The target is the SH2 domain of mouse proto-oncogene Vav.

Target sequence: WYAGPMERAGAEGILTNRSDGTYLVRQRVKDTAEFAISIKYNVEVKHIKIMTSEGLYRITEKKAFRGLLELVEFYQQNSLKDCFKSLDTTLQFPY

Starting nanobody, numbered sequentially along the chain: QVQLVESGGGLVQPGGSLRLSCVASGFDTDFIYPSYTGWFRQAPGKEREGLSRIGNYDPSDTSYSDSVKGRFTISRDNAKNTVYLQMNSLKPEDTAVYYCAREDFGGSRSGGEIYWGQGTQVTVSS

Here is the predicted structure of the unmutated complex.
């Protein structure tokens, strides 16, 4: 699921024609300290910011992880709807 | 440079209406994340009061203080990155400086931020 350095357009090119729940994790090219989850859902590709702070990774203010793997594994089992009501899916299909 | 700019304040008679705008700029628009815009006000000699908030990525996620519920409506135009406060049935006690604020990732405690506008004056007087 880790695609390395990639911008929004690259992720959309990969995911636009994939099944809902298909996802990747990418590092921003213009700011290498930033990561995102890109996921296909409901005809769109959504891009979720991964906040990095004090060596921890999070997509909400409530739950932080020691690494990207732990974050991804959690949201493979727990719907993103808890963070974003309109995004009722897990990280289902790694690219 | 992140910025919030309020507009739409002014002088209005009791019972009148005003629509405030809060235009956000400089924020990264490439992502979604936990993010809210709220309206606050502060009258001279009083503490700042929270009025309403809306989810920046979920416009149906709204809340209101009891002091304005039923009279004020918060809304968002995603295409313009603008949040509105429609203020109806205005009363002299609504006279204050009105501020918008944006809270990203629950504020600084969670590694996020809180951003404030400069404020716009609303005066309700005969």
């Amino acid at each position: 699921w880790y695609a390395g350095p990639m911008e929004r357009a690259g992720a959309e090119g990969i995911l636009t024609n994939r099944s809902d729940g298909t996802y990747l994790v990418r590092q921003r090219v213009k700011d290498t300290a930033e990561f995102a989850i890109s996921i296909k859902y409901n005809v769109e590709v959504k891009h979720i910011k991964i906040m990095t702070s004090e060596g921890l990774y999070r997509i909400t203010e409530k739950k932080a992880f020691r690494g990207l793997l732990e974050l991804v594994e959690f949201y493979q089992q727990n719907s993103l709807k808890d963070c974003f009501k309109s995004l009722d899916t897990t990280l289902q299909f790694p690219y | 440079q992140v910025q919030l700019v309020e507009s739409g304040g002014g002088l209005v008679q009791p019972g009148g209406s005003l629509r405030l705008s809060c235009v956000a700029s400089g924020f990264d628009t490439d992502f979604i994340y936990p993010s809210y815009t709220g309206w606050f006000r502060q009258a001279p000699g009083k503490e700042r009061e929270g009025l309403s908030r809306i989810g920046n990525y979920d416009p149906s996620d709204t809340s209101y203080s009891d002091s304005v519920k039923g009279r004020f409506t918060i809304s968002r135009d995603n295409a313009k990155n603008t949040v509105y406060l429609q203020m109806n049935s205005l009363k002299p006690e609504d006279t204050a400086v009105y501020y918008c604020a944006r809270e990203d990732f629950g504020g600084s405690r969670s590694g996020g931020e809180i951003y404030w506008g400069q404020g716009t004056q609303v005066t309700v007087s005969s």

All structures and binding effects here are predicted from computer-modelled interfaces, not measured.

## D30N and S110A

What do D30N and S110A together do to binding? They are predicted to reduce it. The binder shifts, and N30 hydrogen-bonds to target K46 and H47, but binder positions 28 and 30 both lose their salt bridges to target R28. Position 110 also loses a backbone hydrogen bond to target R58. Either change could be responsible, and the starting design remains the parent sequence.

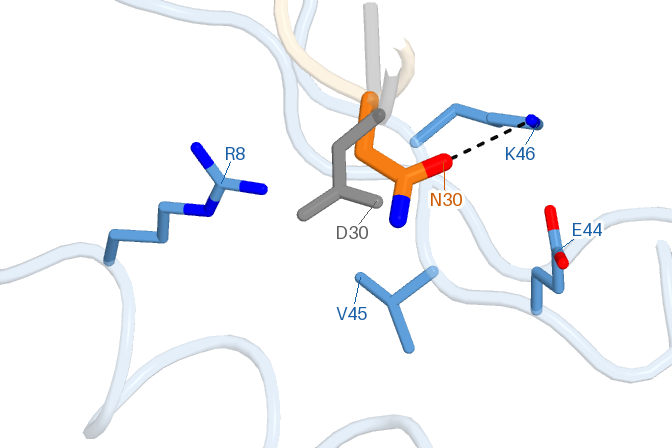
D30N near target R8 and K46, with the old binder overlaid on the new pose (old side chain gray, new orange, target blue). Only one of the repeated predictions is pictured each time, with dashes for its possible hydrogen bonds; only those that persist from model to model count as bonds in the text.

## F31E and S110W

Does pairing F31E with S110W favour or disfavour binding? It favours binding in the model. In a shifted pose, E31 keeps the phenylalanine's neighbours and adds salt bridges to target R26 and R28. W110 trades a backbone hydrogen bond for contact with target S53, E54, R58 and A64. Charge pairing and broader packing may both help, and this mutant becomes the parent sequence.

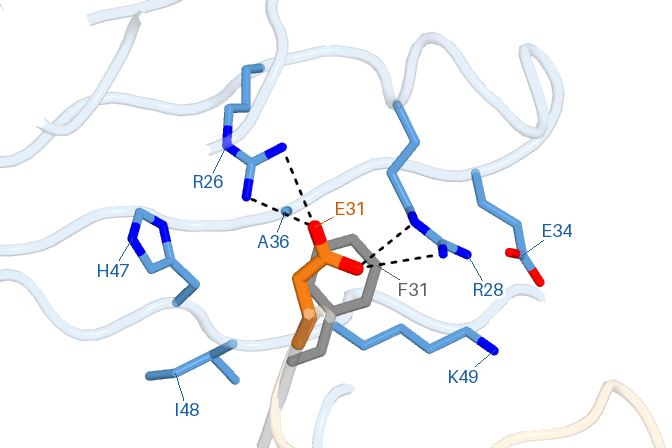
F31E among target R26, R28, H47 and K49.

## G106R

Say we put G106R into the binder: gain, loss or no real change? A large predicted loss. G106 makes a backbone hydrogen bond to target K49, whereas arginine only grazes target M51. Binder F105 and G107 also lose their backbone bonds to target R58, suggesting that this loop needs glycine's small size or flexibility.

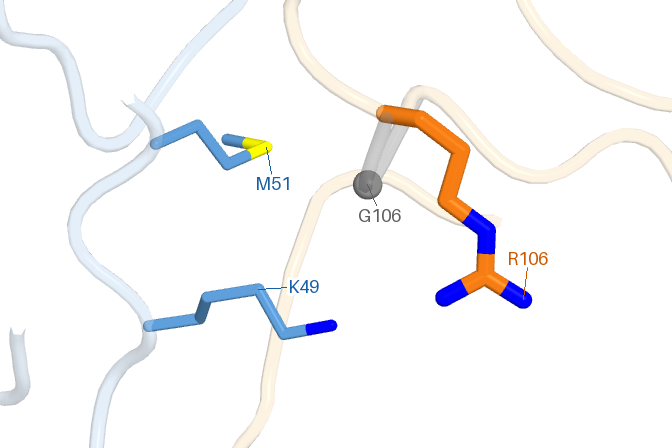
G106R beside target K49 and M51.

## F105K

How does F105K affect binding? Predicted binding drops sharply. Lysine forms a salt bridge with target E61, where the ring rested, but binder positions 105 and 107 lose their backbone bonds to target R58. The charge pair apparently cannot replace a well-seated loop.

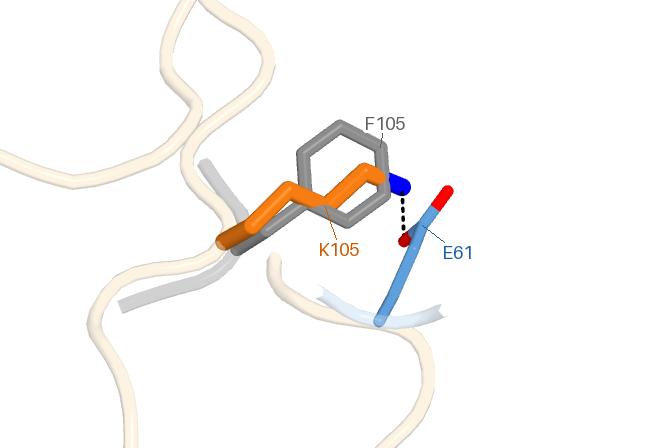
F105K beside target E61.

## D61Y

Does D61Y help or hinder binding? It is predicted to help. Tyrosine lies against target K85, replacing a salt bridge to it. Elsewhere, binder D58 gains a hydrogen bond to the K85 backbone, and binder P34 and Y36 engage target E61. D61Y joins the parent sequence.

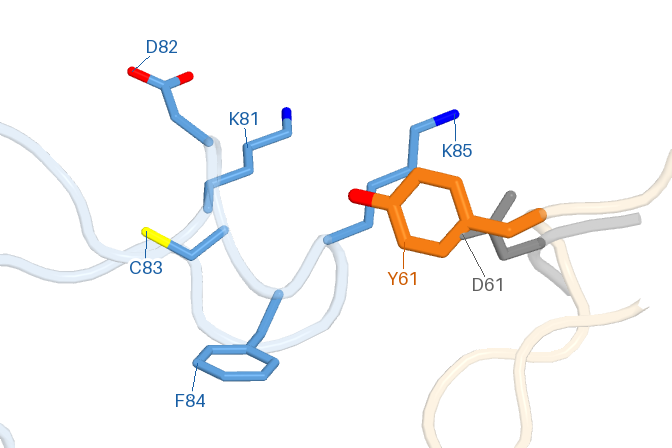
D61Y alongside target residues K81 to K85.

## Y61I

Suppose we now make Y61I: is anything gained or lost? No real change is predicted. Isoleucine gives up the contact with target K85 and finds no stable replacement. The earlier gain may therefore owe more to removing aspartate than to adding a ring. The parent sequence keeps Y61.

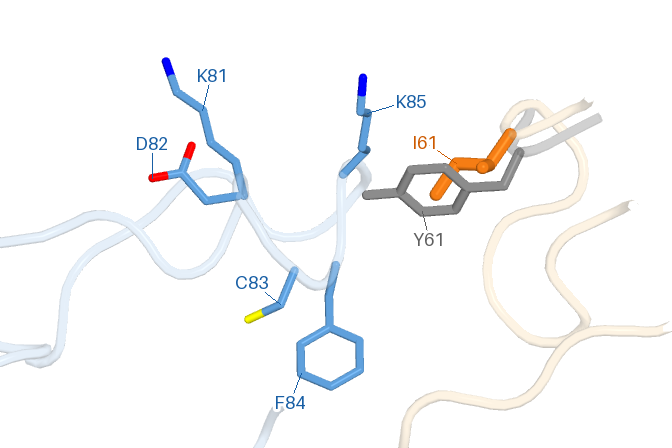
Y61I alongside target residues K81 to K85.

## D30S and S60R

What follows from combining D30S and S60R? Much weaker predicted binding. S30 keeps a backbone bond to target R8, but binder positions 28 and 30 both lose salt bridges to target K30. R60 puts a positive charge against target K85, which serine only brushed. Both changes plausibly suit this basic surface poorly.

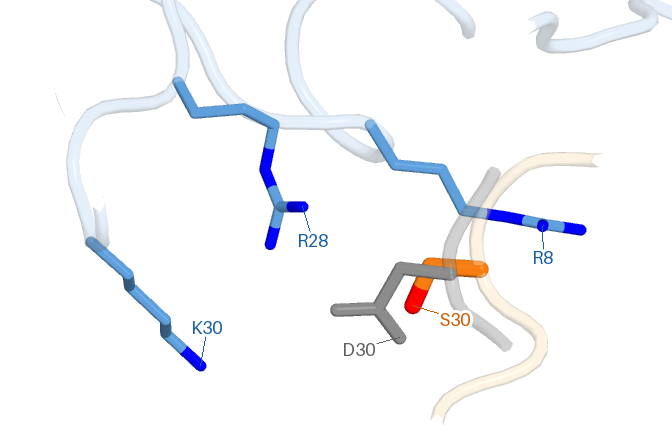
D30S near target R8, R28 and K30.

## E31T and F105I

Do E31T and F105I work for or against binding? Strongly against, in the model. Threonine retains most of the packing at 31 but loses the salt bridges to target R26 and R28. I105 meets target M51 instead of E61 and drops the backbone bond to target R58. The two effects cannot be separated here.

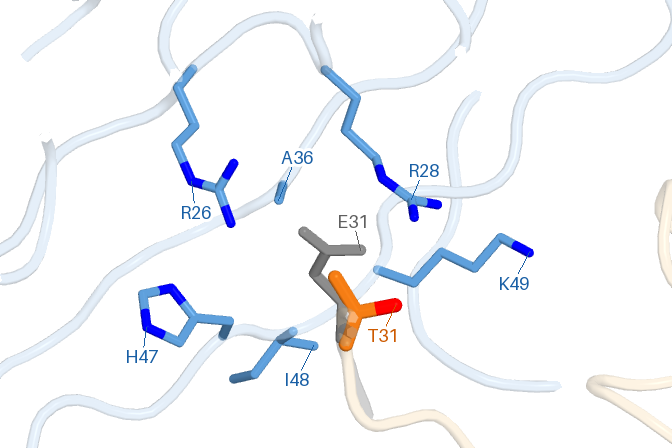
E31T among target R26, R28, H47 and K49.

## W110A

Say we introduce W110A: gain, loss or neither? A predicted loss. Tryptophan spans target S53, E54, R58, K62 and A64 and hydrogen-bonds to E54, while alanine scarcely reaches S53. This single change shows that the tryptophan contributes in the model, probably by covering so much surface.

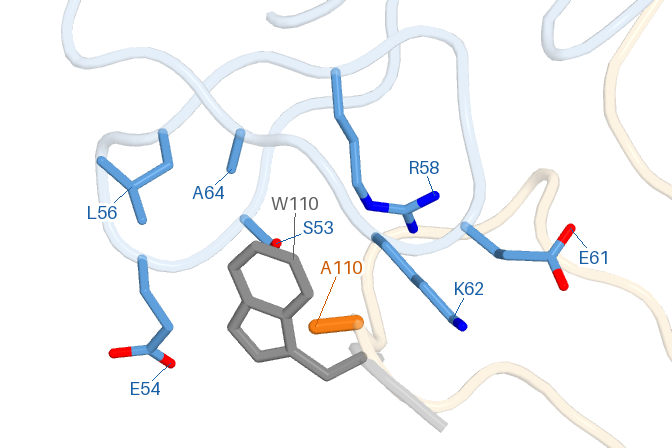
W110A near target S53, E54, R58, K62 and A64.

## F105M

What is the consequence of F105M? Greatly reduced binding is expected. Methionine touches target M51, R58, I59 and T60, but gives up the backbone bond to R58 and the contact with target E61. Binder P34 and Y36 let go of E61 too. A flexible hydrophobic chain seems a poor substitute for a flat ring.

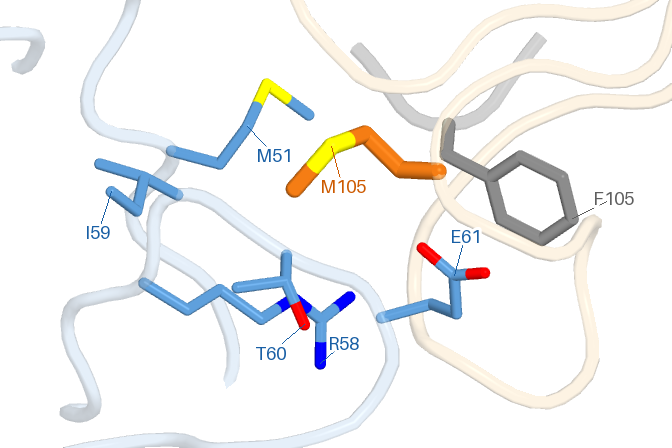
F105M near target M51 and R58 to E61.

## Y33W and S60Y

Are Y33W and S60Y together favourable or unfavourable? The prediction is highly unfavourable. In the parent sequence, Y33 rests against target K49 and M51, and S60 skims target K85. The mutant cannot be placed reliably on the target, so contacts offer no explanation.

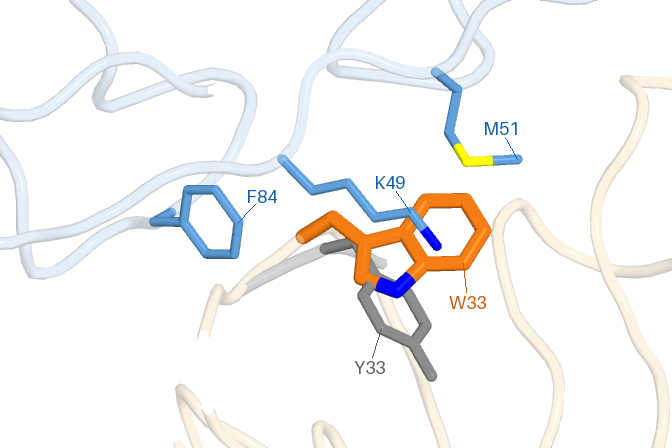
Y33W near target K49, M51 and F84.

## E31I and W110S

If we make E31I and W110S, does binding rise, fall or hold? It is predicted to fall steeply. Isoleucine keeps most neighbours at 31 but cannot form salt bridges with target R26 and R28. Serine reduces the tryptophan's broad footprint to a glancing touch on target E54. Both losses probably count.

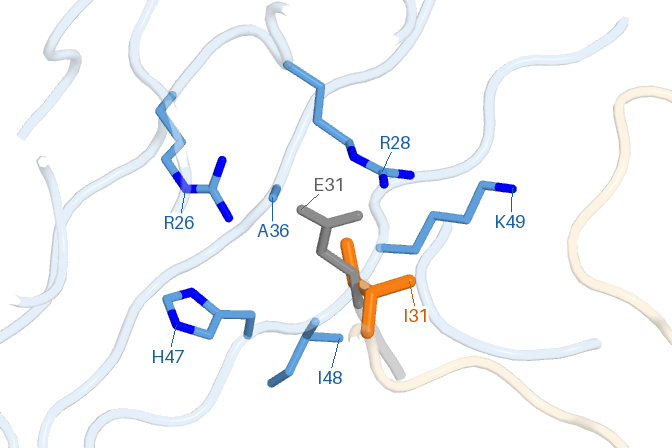
E31I among target R26, R28, H47 and K49.

## F105Y

What does F105Y do to binding? It leaves predicted binding about the same. Like phenylalanine, tyrosine sits against target E61 and preserves the backbone bond to target R58. Lysine, isoleucine and methionine all lose that bond, which suggests that an aromatic ring holds the loop in place. The parent sequence keeps F105.

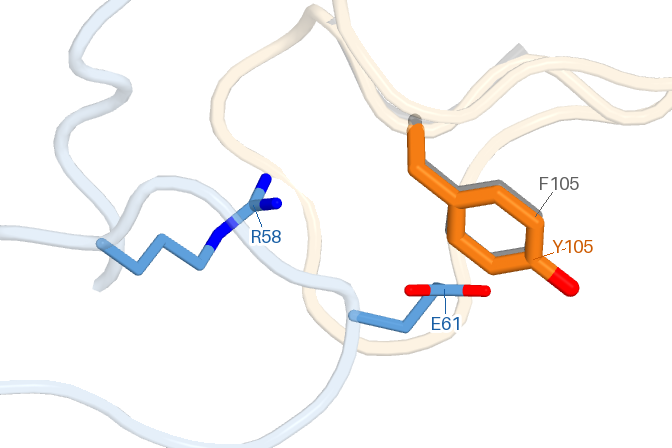
F105Y beside target R58 and E61.

## I32T

Does I32T favour or disfavour binding? It strongly disfavours modelled binding. The backbone still pairs with target H47 and K49, and the side chain still meets target F84, but contact with target I48 disappears. Smaller and more polar, threonine probably fills this hydrophobic spot poorly.

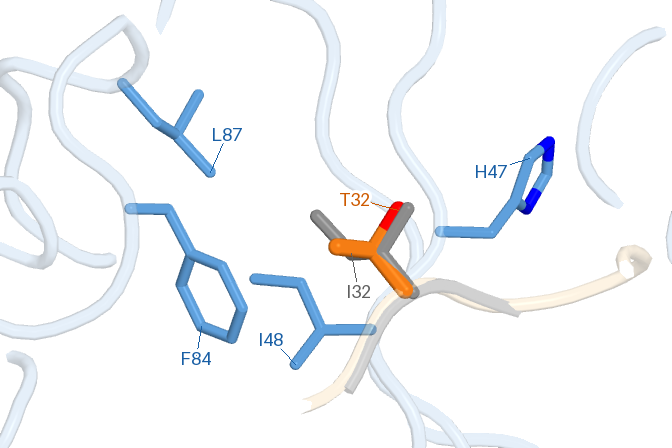
I32T near target H47, I48, F84 and L87.

## D28Y and D30T

Say we combine D28Y and D30T: gain, loss or no difference? A large computed loss. In the parent sequence, both aspartates form salt bridges with target K30, and D28 also pairs with target R28. Removing their charges may be the cause, but the mutant's pose is too uncertain to tell.

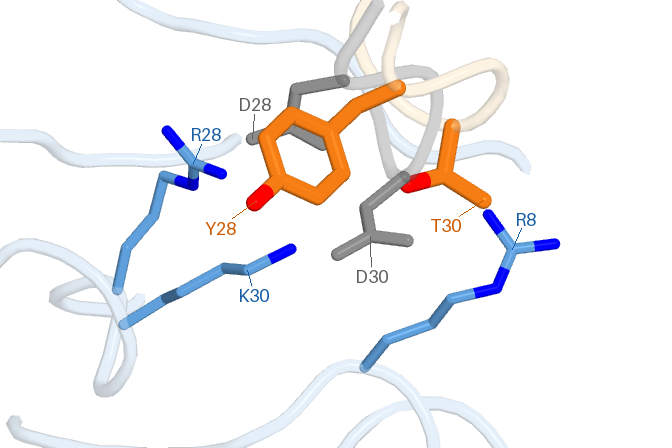
D28Y and D30T near target R8, R28 and K30, with the mutant overlaid on the parent's pose.

## P34R

How does binding respond to P34R? It is predicted to weaken greatly. Proline nestles against target T60, E61 and F84. Arginine gains a salt bridge to E61 and hydrogen bonds to the backbone of target D82 and C83, but leaves T60 and F84. Binder Y36 and F105 lose their hydrogen bonds to the target, so the long side chain may unsettle its surroundings.

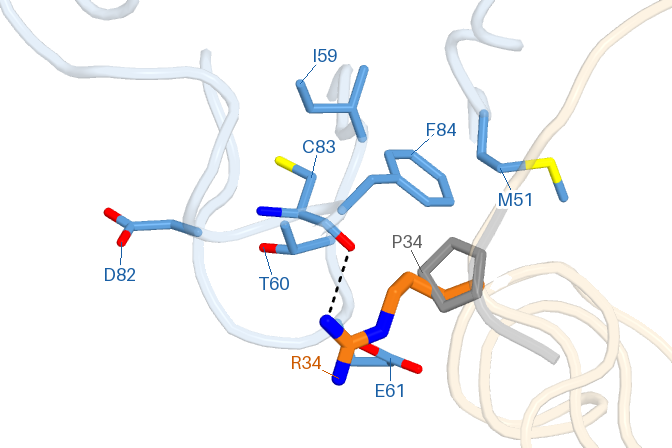
P34R near target T60, E61, D82, C83 and F84.

## E31F and W110S

Does restoring two starting residues, with E31F and W110S, help or hurt? It hurts predicted binding badly. F31 lacks the salt bridges to target R26 and R28, and S110 makes no lasting contact. The drop is larger than for W110A, hinting that E31 matters too, though no mutant changes it alone.

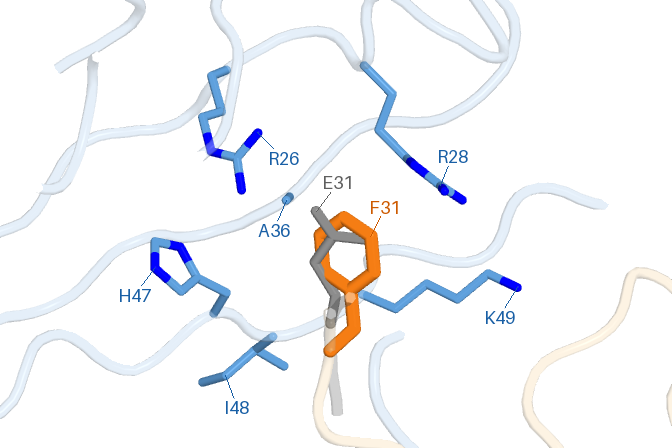
E31F among target R26, R28, H47 and K49.

## What the target wants

The best design carries F31E, D61Y and S110W. It is predicted to bind far better than the starting nanobody, with moderate confidence in its modelled interface.

Final sequence: QVQLVESGGGLVQPGGSLRLSCVASGFDTDEIYPSYTGWFRQAPGKEREGLSRIGNYDPSYTSYSDSVKGRFTISRDNAKNTVYLQMNSLKPEDTAVYYCAREDFGGSRWGGEIYWGQGTQVTVSS

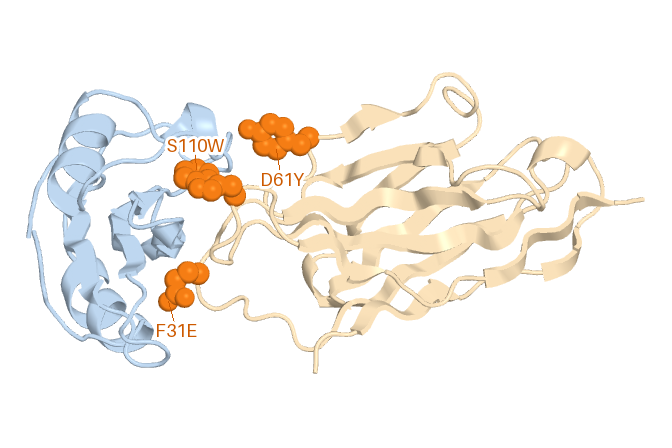
The final complex, with the target pale blue, the binder pale orange and the changed side chains as orange spheres.

The predictions favour an acidic CDR1, with binder D28, D30 and E31 facing target R26, R28 and K30. Next to these, they favour hydrophobic I32 against target I48 and F84, and compact P34, while Y33 covers target K49 and M51. In CDR3, they prefer an aromatic ring at 105, glycine at 106 and a broad tryptophan at 110. At binder position 61, tyrosine and isoleucine serve about equally as replacements for aspartate.

The changes to avoid are those that strip the CDR1 acids, shrink positions 32 or 110, or disturb CDR3's backbone bonds to target R58. A new salt bridge is not enough on its own: both R34 and K105 in the binder reach target E61, yet each displaces existing contacts and is predicted to bind far worse.